The target is the PX domain of sorting nexin-4 from Emericella nidulans. Its site is a mostly helical surface, with hydrophobic side chains among charged ones and loops contributing as well.

Target sequence: VLECRVDTPIKENDGTKDAYISYLVTTHTDFKSFQKADFTVRRRFTDFVFLYKTLYREYPACAVPPLPDKHKMEYVRGDRFGAEFTTRRAWSLHRFLKRLTLHPVLRRAPLLAIFLESPDWNA

The binder is a nanobody with this starting sequence: EVQLVESGGGLVQPGGSLTLSCAASGFTFSNYDMAWYRQAPGKKRELVAYITERGTTSYMDSVKGRFTISRDNAKNSVYLQMNSLRAEDTAVYYCAKLPNVNSSSPDGRQTYWGQGTLVTVSS

Here is the predicted structure of the unmutated complex.
């Protein structure tokens, strides 16, 4: 089993030009490649984009789930820190990861394992 | 035992270039994705560049177009060509062997790190 959820947007570096939103990614798994059965990390939207692009290029025969918020610039121009935007994005990211974890090939991708567990990604 | 030995770090002027090397041993190198991470003083370690076992590459946005990751499976080596270096690239750079969730061995399912090599970009 590999089960993930994405929620809890938090504004990081508030008050600076480098401010961004991080999302809590919670994982429960029995895969032995993970060090723990239950763990969390925080990831930002650009981390999901990196994951998507790499999987898309590495697994051309797979139907890699889309990351549609990447292509909607109006969300970047609105209140990108507002509760409505960040909640909707969290749900989109949740669906994206859920689809990856249900895919018989993509759920075993080494990059996905690192994305879910590593504290050393792009904090 | 898994070993990763980085080399090639040093002091370089802004706009300069360096090539980092990582010599790997103790595992079947061609079966694993590899990566370069870096850690600047006072910051968390961050993923810089990623290369799959088949050679698909991905980069964080801040280094895209300037850095190139490559691998030579015959030499069990991973390289990072760094061009147009900036002061913000100053960090200890780490080579990483990434887990393969399909491996039957505990070593294959774990991340391993090298000792790091220091890159200083300063005039």
């Amino acid at each position: 089993v590999l089960e993930c959820r994405v929620d809890t947007p938090i504004k990081e570096n508030d008050g600076t030009k480098d401010a961004y939103i991080s999302y809590l990614v919670t994982t429960h798994t029995d895969f032995k490649s993970f060090q723990k059965a239950d763990f969390t990390v925080r990831r930002r939207f650009t981390d999901f984009v990196f994951l998507y692009k790499t999987l898309y290029r590495e697994y051309p025969a797979c139907a890699v789930p889309p990351l549609p918020d990447k292509h909607k610039m109006e969300y970047v121009r609105g209140d990108r820190f507002g509760a409505e935007f960040t909640t909707r994005r969290a749900w989109s990211l949740h669906r994206f990861l859920k689809r990856l974890t249900l895919h018989p090939v993509l759920r075993r991708a080494p990059l996905l394992a690192i994305f879910l567990e590593s504290p050393d990604w792009n904090a | 035992e898994v070993q990763l030995v980085e080399s090639g770090g040093g002091l370089v002027q802004p706009g300069g270039s360096l090539t980092l090397s990582c010599a790997a041993s103790g595992f079947t190198f061609s079966n694993y994705d590899m990566a370069w991470y870096r850690q600047a003083p006072g910051k968390k370690r961050e993923l810089v560049a990623y290369i799959t076992e088949r050679g698909t590459t991905s980069y964080m946005d801040s280094v895209k177009g300037r850095f190139t990751i490559s691998r030579d499976n015959a030499k069990n080596s991973v390289y990072l060509q760094m061009n147009s270096l900036r002061a913000e690239d100053t960090a200890v750079y780490y080579c990483a062997k990434l887990p393969n969730v399909n491996s039957s061995s505990p070593d294959g399912r774990q991340t391993y790190w090298g000792q790091g090599t220091l890159v200083t970009v300063s005039s």

Residues are numbered sequentially along each chain, not by an antibody scheme. All structures and outcomes here are computed predictions, untested by experiment.

## Mutant 1: L98E, N102Y, T111R

How do three CDR3 replacements, L98E, N102Y and T111R, affect the starting design? The mutant scores far below it. Originally, binder L98 rests against target I114, N102 grazes target R108, and T111 has no lasting partner. The mutant cannot be placed reliably on the target, so contacts offer no explanation.

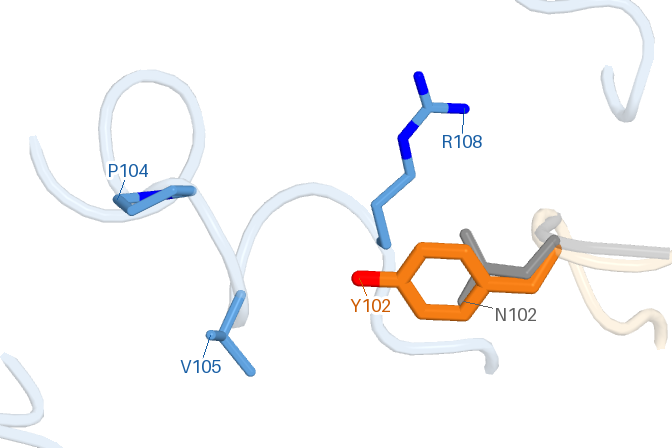
N102Y is overlaid on the earlier pose, with the old side chain gray, the new one orange, and target P104, V105 and R108 blue. The close-ups each come from a single predicted structure, whose polar contacts are dashed; some don't hold up in repeat predictions, and the text doesn't count them.

## Mutant 2: L98E, N102Y

What if only L98E and N102Y are made? This pair also scores far below the start, which remains the current lead. The drop therefore does not require T111R, but with the pose again uncertain, neither remaining replacement can be singled out.

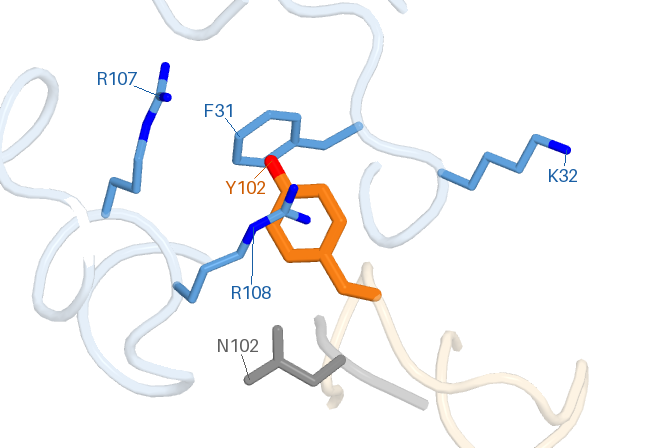
N102Y is superimposed on the earlier pose beside target F31, K32, R107 and R108.

## Mutant 3: S58T

Does S58T, an extra methyl group in CDR2, matter? It scores about level with the current lead and is not kept. Threonine retains serine's hydrogen bond to target T54 and its contact with target F50, while packing against T54 passes to binder Y50. The shared hydroxyl probably explains the tolerance.

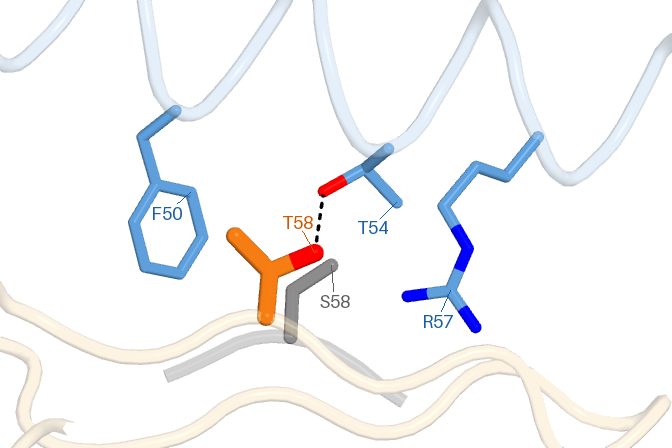
S58T is shown with target F50, T54 and R57.

## Mutant 4: Y50M, T57W, R109Q

What follows from Y50M and T57W in CDR2, with R109Q in CDR3? The result scores far below the current lead and has no dependable pose. Binder Y50 normally lies against target F50, L111 and I114 and hydrogen-bonds to the L111 backbone. Binder T57 bonds through its backbone to target R57, and R109 touches target K32 and S33. Losing the tyrosine ring from a hydrophobic patch is a plausible cost, though it is not isolated.

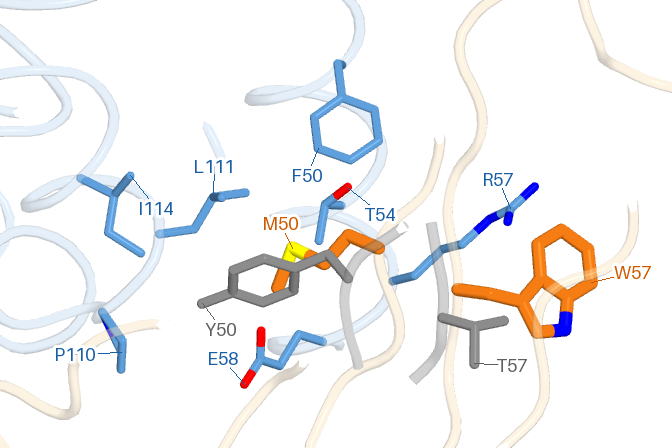
Y50M and T57W appear among target F50, R57, L111 and I114.

## Mutant 5: E53S, N102Y, T111R

How does E53S in CDR2 fare alongside N102Y and T111R? This mutant scores above the start and becomes the current lead. Binder Y102 lays its larger side chain against target R108, which asparagine only brushed, and R111 gains a hydrogen bond to target S118. Binder position 53 has no stable contact either way, and framework R45 loses its salt bridge to target D120. The new contacts may help, but credit belongs to the three replacements together.

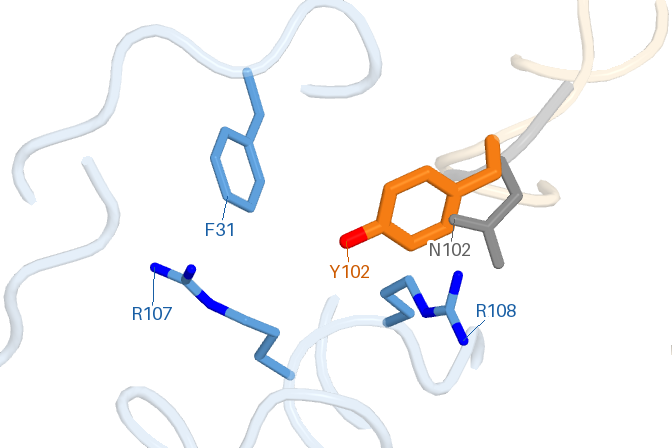
N102Y is drawn with target F31, R107 and R108.

## Mutant 6: R54A, Y59W, P99I

What happens with R54A and Y59W in CDR2 and P99I in CDR3? They score far below the current lead. There, binder R54 meets target E58 through packing, a salt bridge and a hydrogen bond to its backbone, while Y59 skims target F50 and P99 sits on target I114. Shortening the arginine or losing proline's rigidity could hurt, but no trustworthy pose settles the matter.

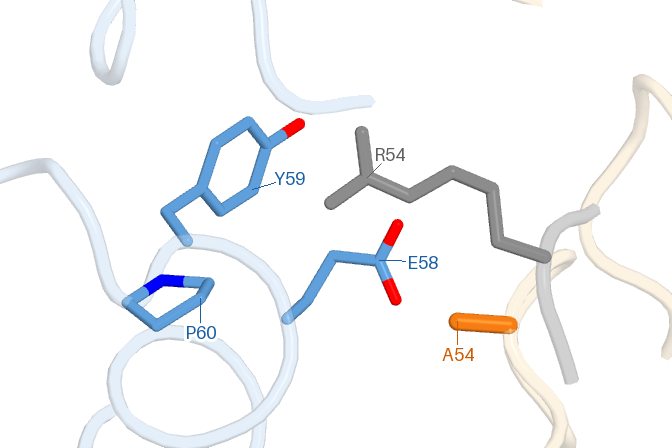
R54A is shown near target E58, Y59 and P60.

## Mutant 7: R54S, S58F

Where does the CDR2 pair R54S and S58F land? It scores far below the current lead, and its placement is unresolved. Serine cannot reproduce arginine's salt bridge to target E58. Phenylalanine lacks the hydroxyl that bonds to target T54, and may crowd that helix.

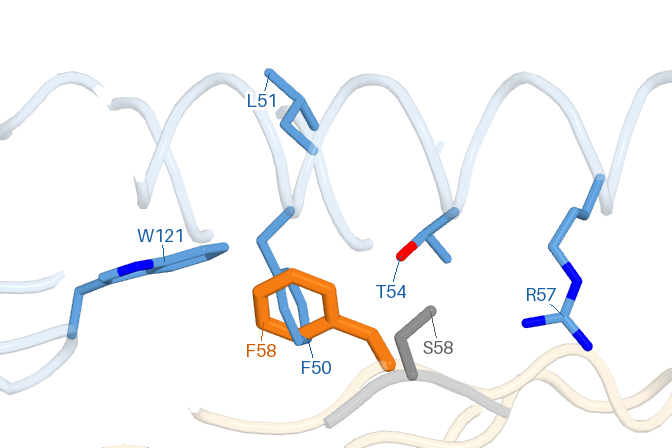
S58F is laid onto the earlier pose, with target F50, T54, R57 and W121.

## Mutant 8: T57D, R111G

What do T57D in CDR2 and R111G in CDR3 do? Together they score above the current lead, and both carry forward. Binder D57 keeps the backbone hydrogen bond to target R57 and adds a salt bridge with it, while G111 gives up the bond to target S118. Elsewhere, binder N100 takes over from D33 against target P110, V101 gains contacts with target S33 and F34, and Y50 loses its hydrogen bond. The new charge pair is a likely contributor, though this mutant alone cannot show that.

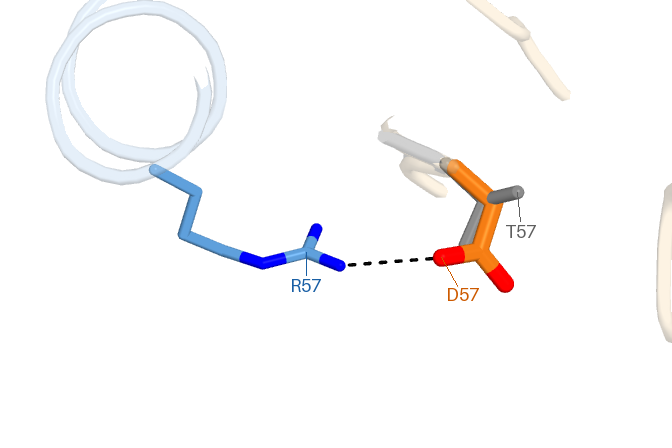
T57D is pictured with target R57.

## Mutant 9: D57T

What does the reversal D57T do by itself? It scores far below the current lead, so aspartate stays. Threonine preserves the backbone bond to target R57 but loses the salt bridge. Binder N100 also leaves target P110, and a new bond from binder S58 to target R57 does not compensate. This isolates the value of D57, which most likely lies in its charge.

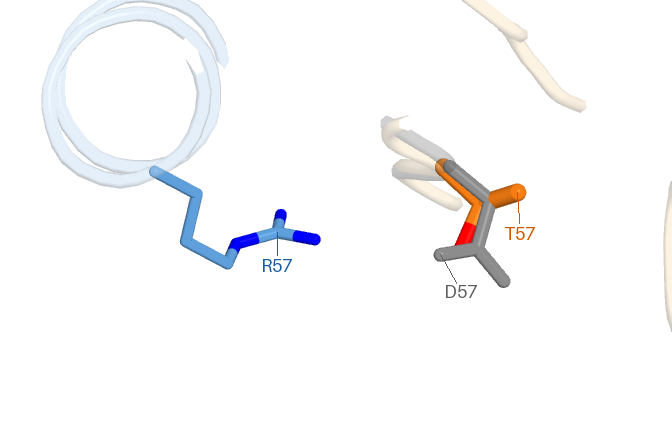
D57T appears beside target R57.

## Mutant 10: S58Y, N100S

How does S58Y in CDR2 combine with N100S in CDR3? The combination scores far below the current lead, without a convincing pose. Binder S58 had fitted against target F50 and T54, and N100 against target P110. Tyrosine carries its hydroxyl much farther out than serine, so excess bulk is a reasonable suspicion, although N100S may contribute.

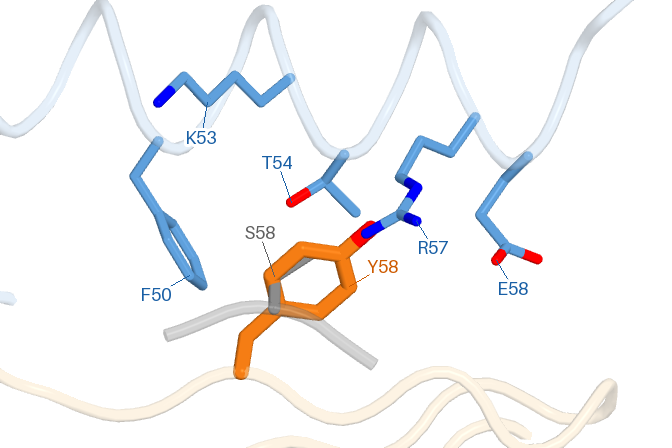
S58Y is shown among target F50, K53, T54, R57 and E58.

## Mutant 11: T56S

What is the effect of T56S, which removes a methyl group from CDR2? The mutant scores below the current lead. Serine keeps the hydrogen bond to target E58 but loses threonine's packing against target R57 and E58, and binder S58 stops packing against target T54. The methyl seems to help this loop fit closely.

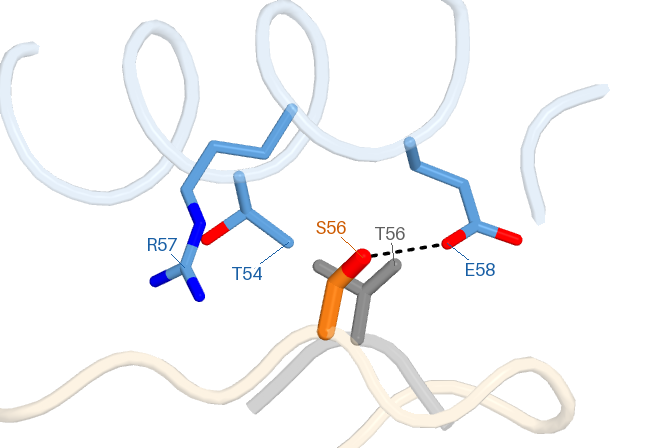
T56S is drawn with target T54, R57 and E58.

## Mutant 12: R54K, Y102F

Do R54K in CDR2 and Y102F in CDR3 shift the ranking? They score roughly even with the current lead and are not adopted. Lysine still touches target E58, without arginine's salt bridge or hydrogen bond. Phenylalanine still lies against target F31 and R108, without tyrosine's bond to the target R107 backbone. Those polar links appear dispensable, although a regained contact between binder D33 and target P110 could offset their loss.

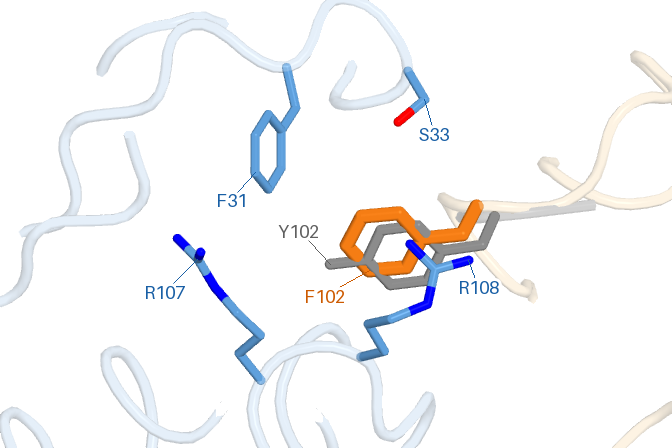
Y102F appears with target F31, S33, R107 and R108.

## Mutant 13: L98E

How does L98E fare as a single CDR3 replacement? It scores above the current lead and is kept. Glutamate contacts target I114 as leucine did, presumably through its methylene groups. In the binder framework, R45 regains its salt bridge to target D120 and M60 meets target W121. The local contact does not explain the gain. Since mutants 1 and 2 also carry E98 and Y102, their effect apparently depends on the surrounding sequence.

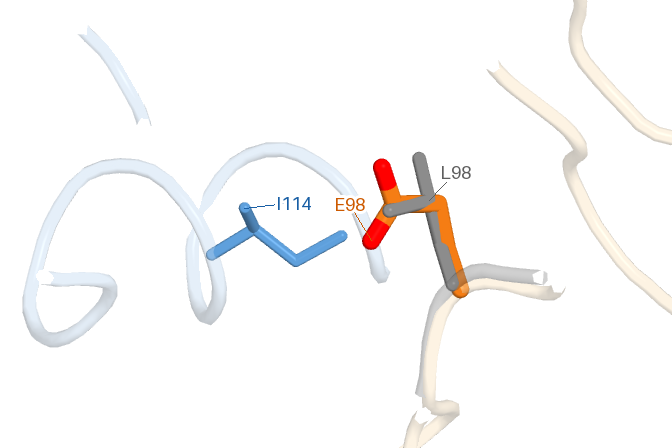
L98E is shown with target I114.

## Mutant 14: Y50W, R54Y, S58G

What comes of Y50W, R54Y and S58G, all in CDR2? The trio scores far below the current lead and cannot be positioned with confidence. Tryptophan enlarges the ring that faced target F50, L111 and I114, tyrosine replaces the arginine beside target E58, and glycine removes the hydroxyl from a serine that bonded to target T54 and R57. Any of these could be responsible.

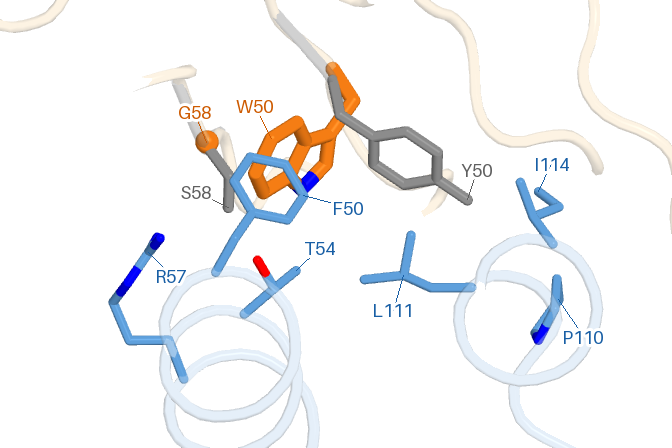
Y50W and S58G are overlaid on the earlier pose near target F50, T54, R57, L111 and I114.

## Mutant 15: T56S

How does T56S behave with binder E98 present? Again it scores below the current lead. Serine now keeps both packing and hydrogen bonding with target E58, yet still loses contact with target R57. That repeated loss suggests what threonine's methyl contributes.

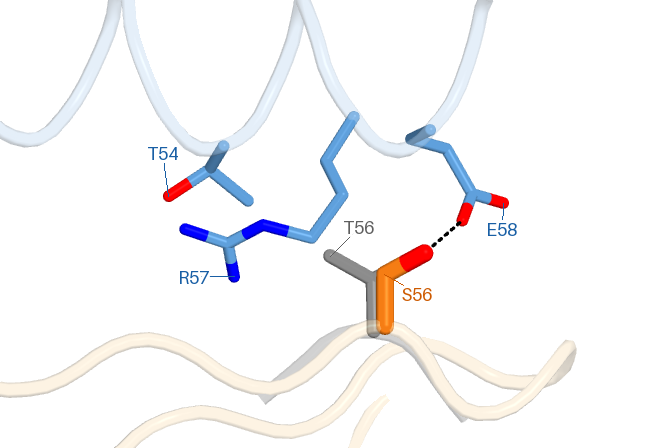
T56S is pictured beside target T54, R57 and E58.

## What the predictions favor

The best design is mutant 13, which scores far above the start and has a confidently predicted interface. It carries E53S, T57D, L98E, N102Y and T111G.

Final sequence: EVQLVESGGGLVQPGGSLTLSCAASGFTFSNYDMAWYRQAPGKKRELVAYITSRGTDSYMDSVKGRFTISRDNAKNSVYLQMNSLRAEDTAVYYCAKEPNVYSSSPDGRQGYWGQGTLVTVSS

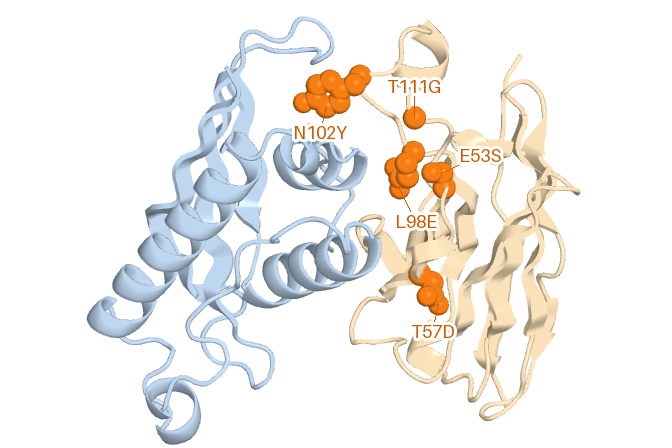
The final complex shows the target in pale blue and the binder in pale orange, with side chains that differ from the start as orange spheres.

The predictions favor a CDR2 of compact polar residues along the target helix bearing T54, R57 and E58. The clearest binder preferences are aspartate at 57, opposite the target's arginine, and threonine over serine at 56. Serine or threonine suits position 58, while binder T52 bonds to target E58 and Y50 covers the hydrophobic patch of target F50, L111 and I114.

In CDR3, glutamate is preferred at 98 in the final context, joining P99 against target I114, and either tyrosine or phenylalanine at 102 appears to suit target F31 and R108. Framework Y37, R45, L47, M60 and W113 engage the target loop around D120 and W121.

Bulky rings or glycine at binder 58, replacements of Y50, and uncharged residues at binder 54 look best avoided, with the caution that each is seen only alongside other changes.